# A nanobody against a ParB/Sulfiredoxin domain-containing protein

The target is a ParB/Sulfiredoxin domain-containing protein from leotiomyceta.

Target sequence: MTPKEPYLLGLVRIRLANLKPDPMKHIQTAKVDQLVEGFRKFGCGNDINKHAIPALMDRASFRDALAQAGIQSFSLCDVEEGSQLLSLPDTEKLAILYGEHRLEAARRHLPADNRWWLVKVYDRSRFNKIHENQTW

Starting nanobody, numbered sequentially like the target: QVQLQESGGGLVQPGGSLRLSCAASGTIYDIEGLGWYRQAPGKERELVASIDRRYLTPYAESVEGRFTISRDNVKNTLYLQMNSLKPEDTAMYYCRDEETESWGQGTQVTVSS

Predicted starting complex, target first:
């Protein structure tokens, strides 16, 4: 049984240009190359829930973007195949929690007029940023 | 592909402490996010907390202030420090690779007199 998705605001398609990877993440070119080859052979699955990229967004900003697009927020938690594309201003960047290699591979594989990925949008205010001096 | 091995469970008295470990290994060089989950008898599996390189989820309300998640990125090992244990903490504890949704086999924690 899949555990519940805490703090999830919605499941939407987001253009890759609006996703911000961790700039300090080391990207392994061999892993990206392997992903691109897999995408070519088997499809990239950018619309599959299992492959969705988790990202953070301010709740108010997400609500405003949905309203501007005419999308009802309650429909995003029960999204079927073919989820809505949420158009965001070029300046709006969602920090992704992970998936940097998939994102880079997607940028190489997807055509310029169809570069999006299914994104699990979580409420930024509920996530705590880890500092170097925190316990571990 | 990714292999997760939990350890550190056992029988402990109320008020005691345990430290759980999850060693991550396999064919993946980077483990993005790791989380601790638990499942008590007759209940659904619930998130305790998850941590990636930059962010930590909230802890489950029932454990806040008592449990601490941490991660050693060099060893790819996830830890759960459990203090002030209560009988209701009795559960199978699982490590999960949040990106691949892969589970470990679990380690049993039993809090009983």
């Amino acid at each position: 049984m899949t555990p519940k998705e805490p703090y999830l605001l919605g499941l939407v398609r987001i253009r890759l240009a609006n996703l911000k990877p961790d700039p300090m993440k080391h990207i392994q070119t061999a892993k990206v190359d392997q992903l691109v080859e897999g995408f070519r052979k088997f499809g990239c699955g950018n619309d599959i829930n299992k492959h969705a990229i988790p990202a953070l967004m301010d709740r108010a900003s997400f609500r405003d973007a949905l309203a501007q697009a005419g999308i009802q927020s309650f429909s995003l938690c029960d999204v079927e195949e073919g989820s809505q594309l949420l158009s965001l201003p070029d300046t709006e960047k969602l920090a992704i929690l992970y998936g940097e290699h998939r994102l880079e591979a997607a940028r190489r594989h997807l055509p310029a007029d169809n570069r999006w990925w299914l994104v699990k949008v979580y409420d930024r205010s509920r996530f705590n940023k880890i500092h170097e001096n925190q316990t571990w | 592909q990714v292999q997760l091995q939990e350890s550190g469970g056992g029988l402990v008295q109320p008020g005691g402490s345990l430290r759980l470990s999850c060693a991550a290994s396999g064919t993946i060089y980077d483990i993005e996010g790791l989380g601790w989950y638990r499942q008590a008898p007759g209940k659904e599996r619930e998130l305790v907390a998850s941590i990636d390189r930059r962010y930590l989820t909230p802890y489950a309300e029932s454990v806040e202030g008592r449990f601490t998640i941490s991660r050693d990125n060099v060893k790819n090992t996830l830890y759960l420090q459990m203090n002030s244990l209560k009988p209701e903490d009795t559960a199978m504890y699982y490590c999960r690779d949040e990106e691949t949704e892969s589970w470990g086999q679990g380690t049993q924690v039993t809090v009983s007199s």

All structures and effects described here are computed predictions, untested by experiment.

## Y55->R

In the binder's CDR2, Y55 lies against target L56, L97, F127 and K129. Arginine is expected to hurt badly, and the mutant has no reliable binding mode. A charged side chain probably suits this largely hydrophobic patch poorly.

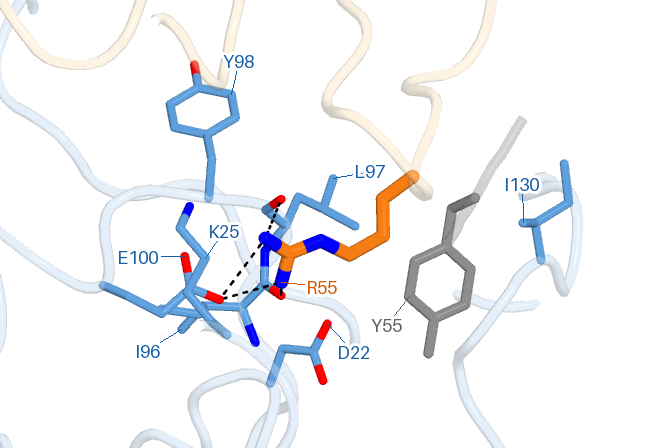
Y55->R (old side chain gray, new orange) with target residues in blue, including I96, L97 and Y98. The close-ups each come from a single predicted structure, whose polar contacts are dashed; only those that persist from model to model count as bonds in the text.

## Y29->E and R54->G

Y29 in CDR1 only grazes target Q28. R54 in CDR2 forms a salt bridge with target D22 and hydrogen bonds with the backbone of I96 and I130. Together, the substitutions are expected to hurt greatly. No dependable complex emerges; R54 has more contacts to lose, but the two effects cannot be separated.

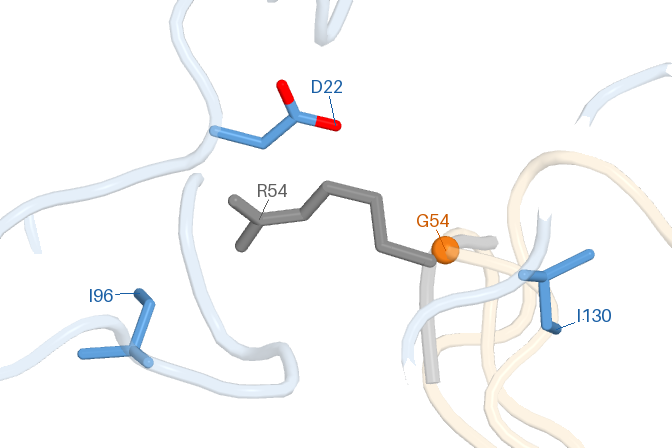
R54->G, laid onto the earlier design's pose, with target D22, I96 and I130.

## R53->M

The binder's R53, also in CDR2, pairs with target D22 and rests against K25. Methionine is expected to hurt severely, leaving the binder's placement uncertain. It may retain too much bulk without the charge that compensates for it.

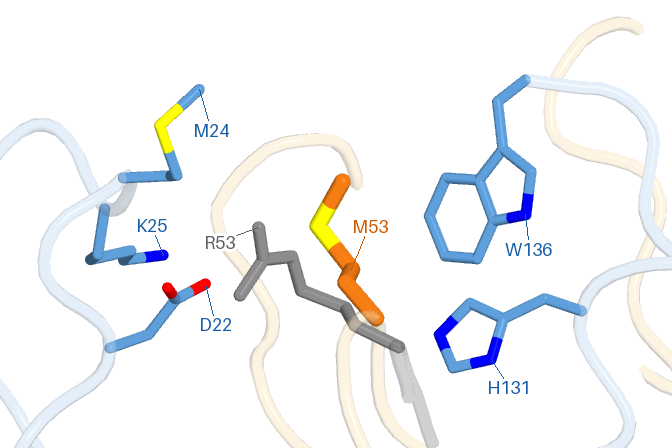
R53->M with target D22, M24 and K25.

## D30->Q and R53->N

This mutant removes two salt bridges, from CDR1's D30 to target K25 and from R53 to target D22. It is expected to hurt, so the starting design remains the current lead. With no trustworthy pose, lost charge pairing is only a possible explanation.

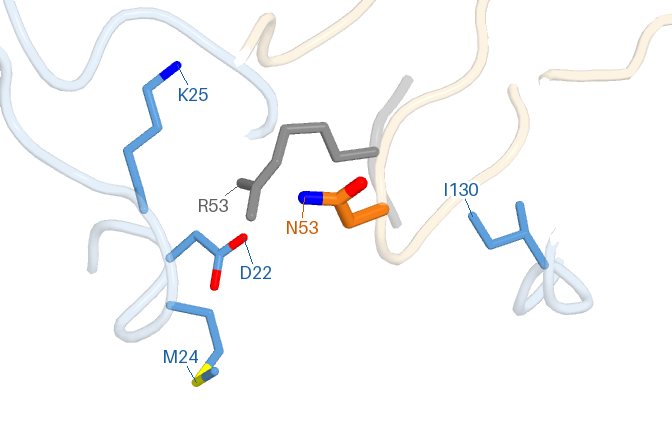
R53->N with target D22, M24 and K25.

## L56->F

The binder's L56, in CDR2, makes a backbone-to-backbone hydrogen bond with target N128. Phenylalanine is expected to do substantial harm. The complex is no longer well defined, perhaps because the ring is hard to fit where the two main chains meet.

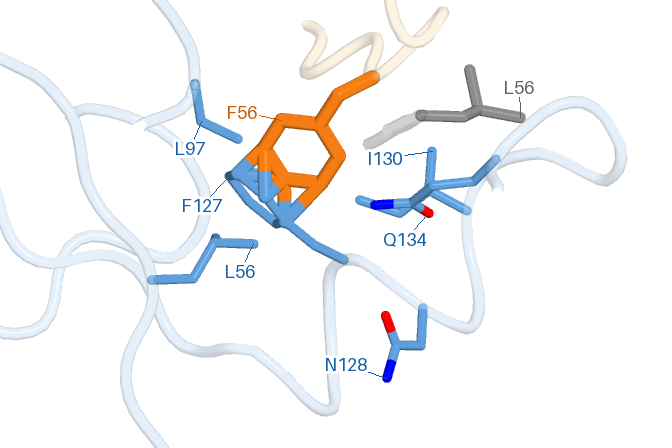
L56->F with target residues including F127, N128 and I130.

## D52->M and R53->G

D52 in CDR2 only brushes target L97, Y98 and I130, while R53 engages D22 and K25. The pair is expected to help and becomes the current lead.

M52 packs against target P54, L97 and Y98. G53 gives up the salt bridge, and binder R54 loses its bond to target I96. Replacing a carboxylate beside nonpolar groups may pay off, and glycine may free the loop, but neither substitution can be credited alone.

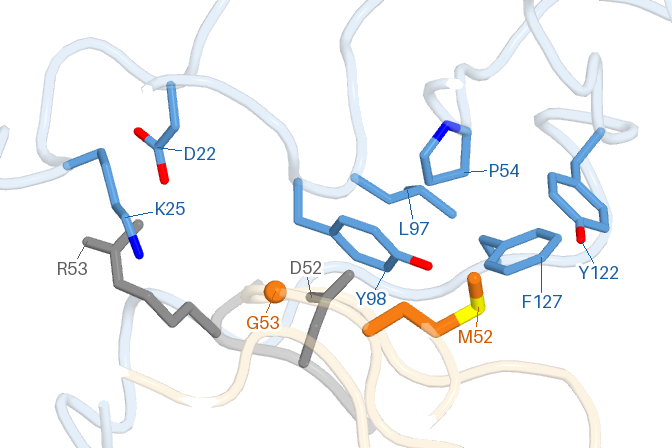
D52->M and R53->G with target D22, K25, P54, L97 and Y98.

## L56->W

Tryptophan replaces the binder leucine whose backbone pairs with target N128. A large setback is expected. No convincing pose is found, which again suggests limited tolerance for a ring here.

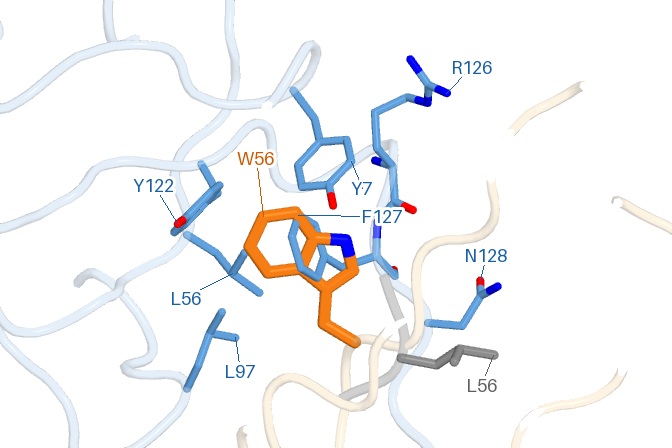
L56->W, laid onto the earlier design's pose, with target residues including F127 and N128.

## T57->V

T57 in CDR2 sits against target F127. Valine is expected to help, and it joins M52 and G53 in the current lead.

V57 keeps the contact and binder P58 now reaches F127 too, although Y55 loses that ring and M52 loses target P54. Exchanging a hydroxyl for a methyl preserves the branched shape and probably gives the phenylalanine a better nonpolar partner.

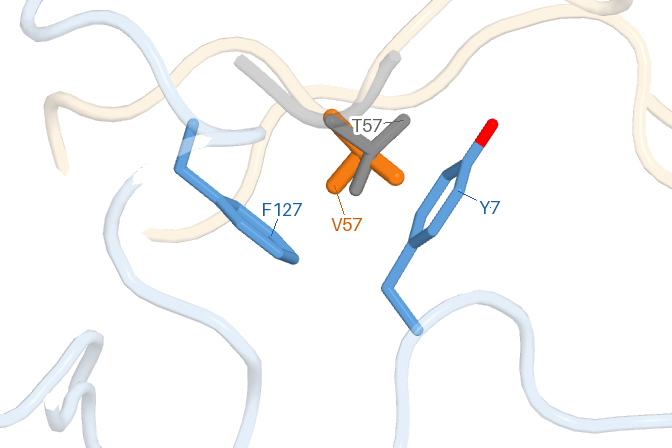
T57->V with target Y7 and F127.

## Y55->G

In the current lead, Y55 covers target L56, L97 and K129. Removing its side chain is expected to hurt considerably. G55 scarcely reaches target K129 and I130, the binder shifts, and R54 loses its salt bridge to target D22. The ring appears to anchor the loop.

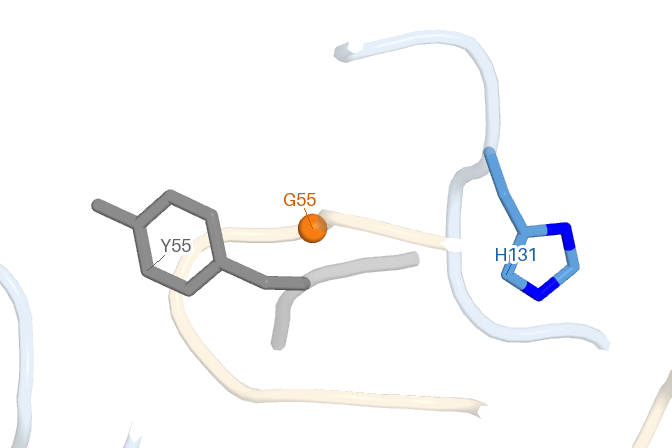
Y55->G, with the old binder laid onto the new pose, and target H131.

## P58->A

P58 in CDR2 nestles against target Y7, R126 and F127. Alanine is expected to hurt heavily. It keeps Y7 and F127 but loses R126, and the binder moves, drawing its Y29 away from target K31 and Q34. Proline likely supplies both packing surface and a fixed backbone shape.

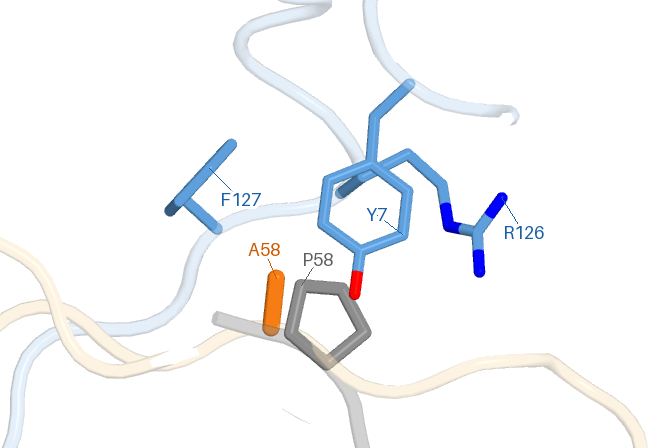
P58->A with target Y7, R126 and F127.

## L56->W alongside V57

With valine next door, binder L56 touches target I130 as well as bonding to N128. Tryptophan is again expected to hurt a great deal. W56 retains both interactions and adds packing on N128, but binder P58 loses target Y7 and F127. Accommodating the indole seems to cost contacts further along the loop.

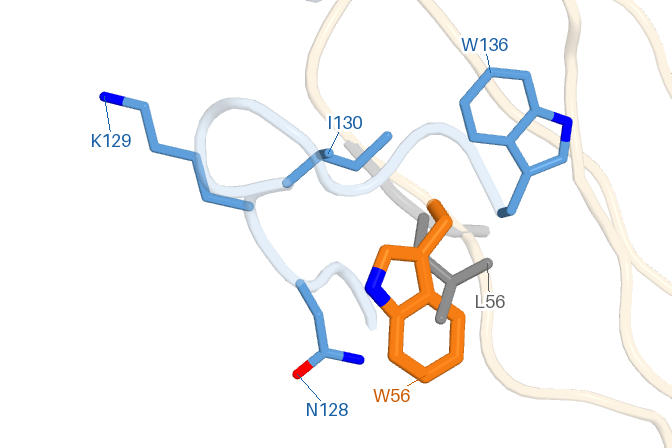
L56->W with target N128, K129, I130 and W136.

## E32->D and P58->D

E32 in CDR1 pairs with target K25 and lies against Y98, close to the like-charged E100; P58 contacts target Y7, R126 and F127. This mutant is expected to hurt markedly.

D32 keeps K25 and Y98 and avoids E100, whereas D58 finds no stable partner and the pose changes. Given the alanine result, losing proline is the likelier cause, though it is not isolated here.

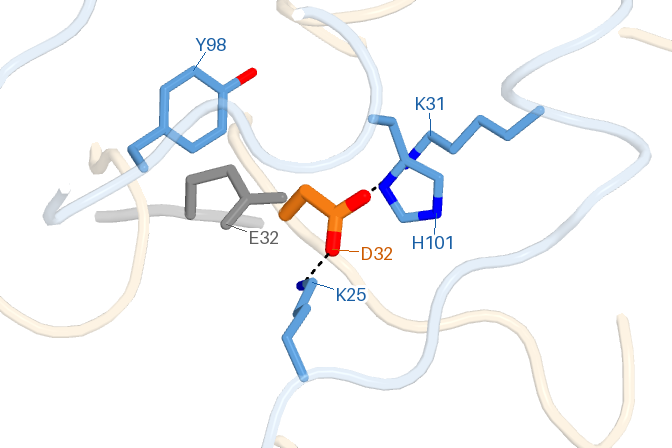
E32->D with target K25, K31, Y98 and H101.

## R54->S

R54 now pairs with target D22, touches M24 and bonds through its backbone to I130, with the positive K129 nearby. The expected effect of serine is a steep decline. S54 keeps the backbone bond and hydrogen-bonds to D22, but the salt bridge and M24 contact disappear. Arginine's charge and reach apparently outweigh any repulsion from K129.

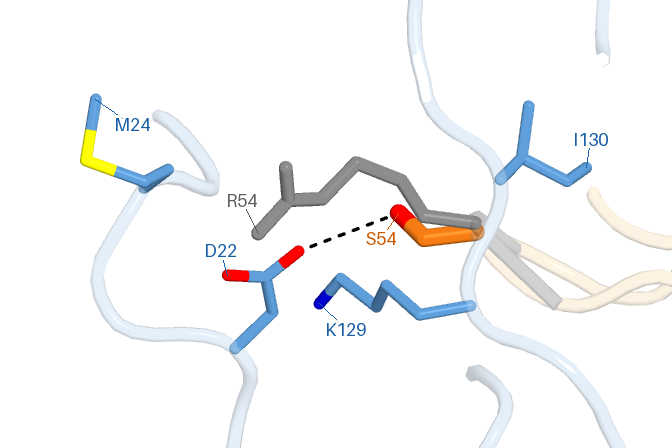
R54->S with target D22, M24, K129 and I130.

## G53->M

The binder's G53 makes only glancing contact with target L97 and Y98. Methionine is expected to hurt sharply, and no reliable pose results. Because M52 is still present, the comparison suggests that glycine matters in its own right, perhaps through its size or flexibility.

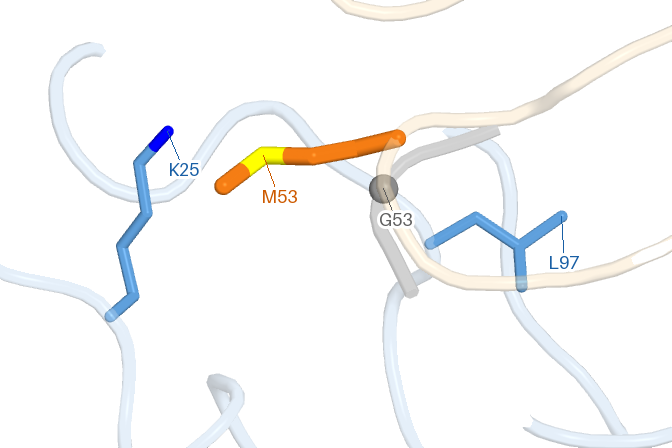
G53->M with target K25 and L97.

## I51->T

I51 in CDR2 leans on target I130. Threonine is expected to hurt, though less than the preceding substitution. T51 hardly reaches I130, so the shorter, more polar side chain probably forfeits useful hydrophobic contact.

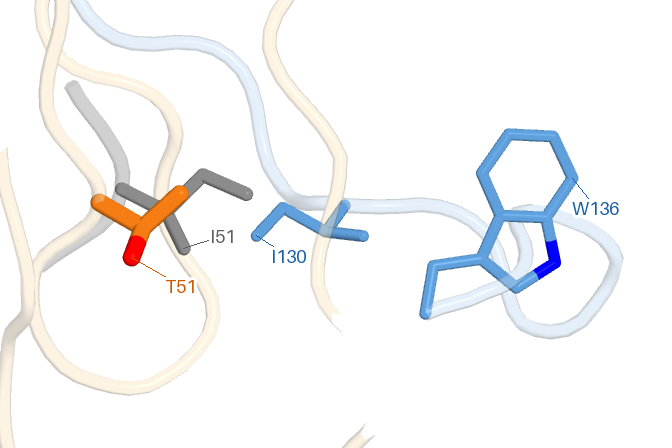
I51->T with target I130 and W136.

## R54->G and Y55->G

These substitutions remove the side chains facing target D22 and M24, and target L56, L97 and K129. Major harm is expected. The mutant lacks a credible binding mode, consistent with the cost of shortening either residue alone.

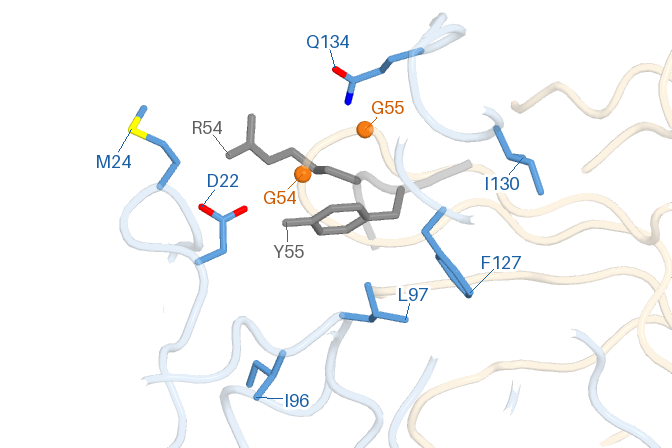
R54->G and Y55->G with target residues including D22, M24, L97 and I130.

## M52->K

The binder's M52 lies across target L97 and Y98. Lysine is expected to help, and the current lead now carries K52, G53 and V57.

K52 preserves both contacts, presumably through its aliphatic stem. Binder Y55 regains target F127, and framework E44 touches target M1. Lysine forms no new salt bridge, so its own contacts do not explain the gain.

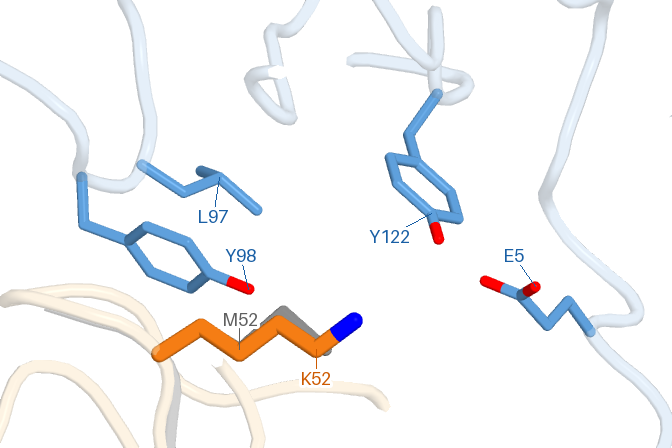
M52->K with target E5, L97, Y98 and Y122.

## L56->P

Binder L56 still bonds to the backbone of target N128 and rests on I130. Proline is expected to hurt substantially. P56 keeps I130 but loses the hydrogen bond, probably because proline has no amide hydrogen to donate. Binder D30 and E98 also lose their bonds to target Q28 and Y98.

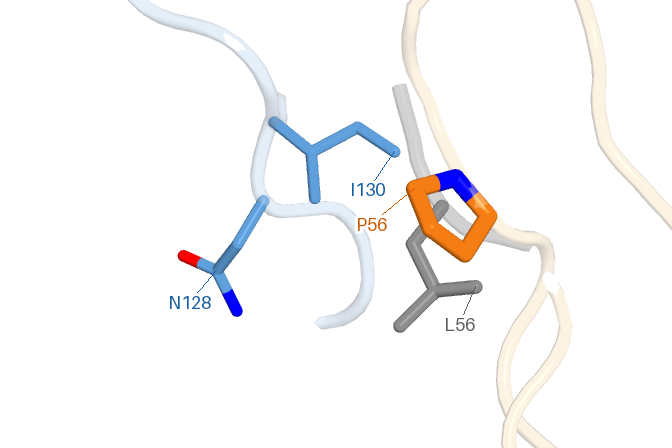
L56->P with target N128 and I130.

## What the predictions favor

The best design is the M52->K mutant, which differs from the start by D52->K, R53->G and T57->V. It is expected to be far better than the starting nanobody, and its interface is modelled with confidence.

Final sequence: QVQLQESGGGLVQPGGSLRLSCAASGTIYDIEGLGWYRQAPGKERELVASIKGRYLVPYAESVEGRFTISRDNVKNTLYLQMNSLKPEDTAMYYCRDEETESWGQGTQVTVSS

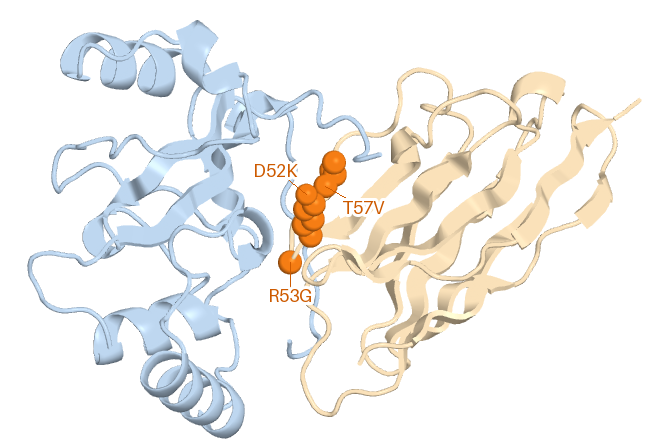
The final complex, with the target pale blue, the binder pale orange and side chains that differ from the start as orange spheres.

The predictions favor an interface carried by CDR2, whose backbone at positions 54 and 56 pairs with target I130 and N128. Binder R54 supplies a long, positive side chain for target D22 and M24, and Y55 an aromatic ring for target L56, L97, F127 and K129. Nonpolar residues flank them: I51 and L56 against target I130, V57 against F127, and P58 against Y7, R126 and F127. Position 52 does best with lysine lying along target L97 and Y98, next to glycine at 53. CDR1, CDR3 and the framework add contacts whose individual importance remains unresolved.

The changes to avoid are shortening binder residues 51, 54 or 55, putting arginine at 55 or methionine at 53, placing an aromatic ring or proline at 56, and giving up the proline at 58.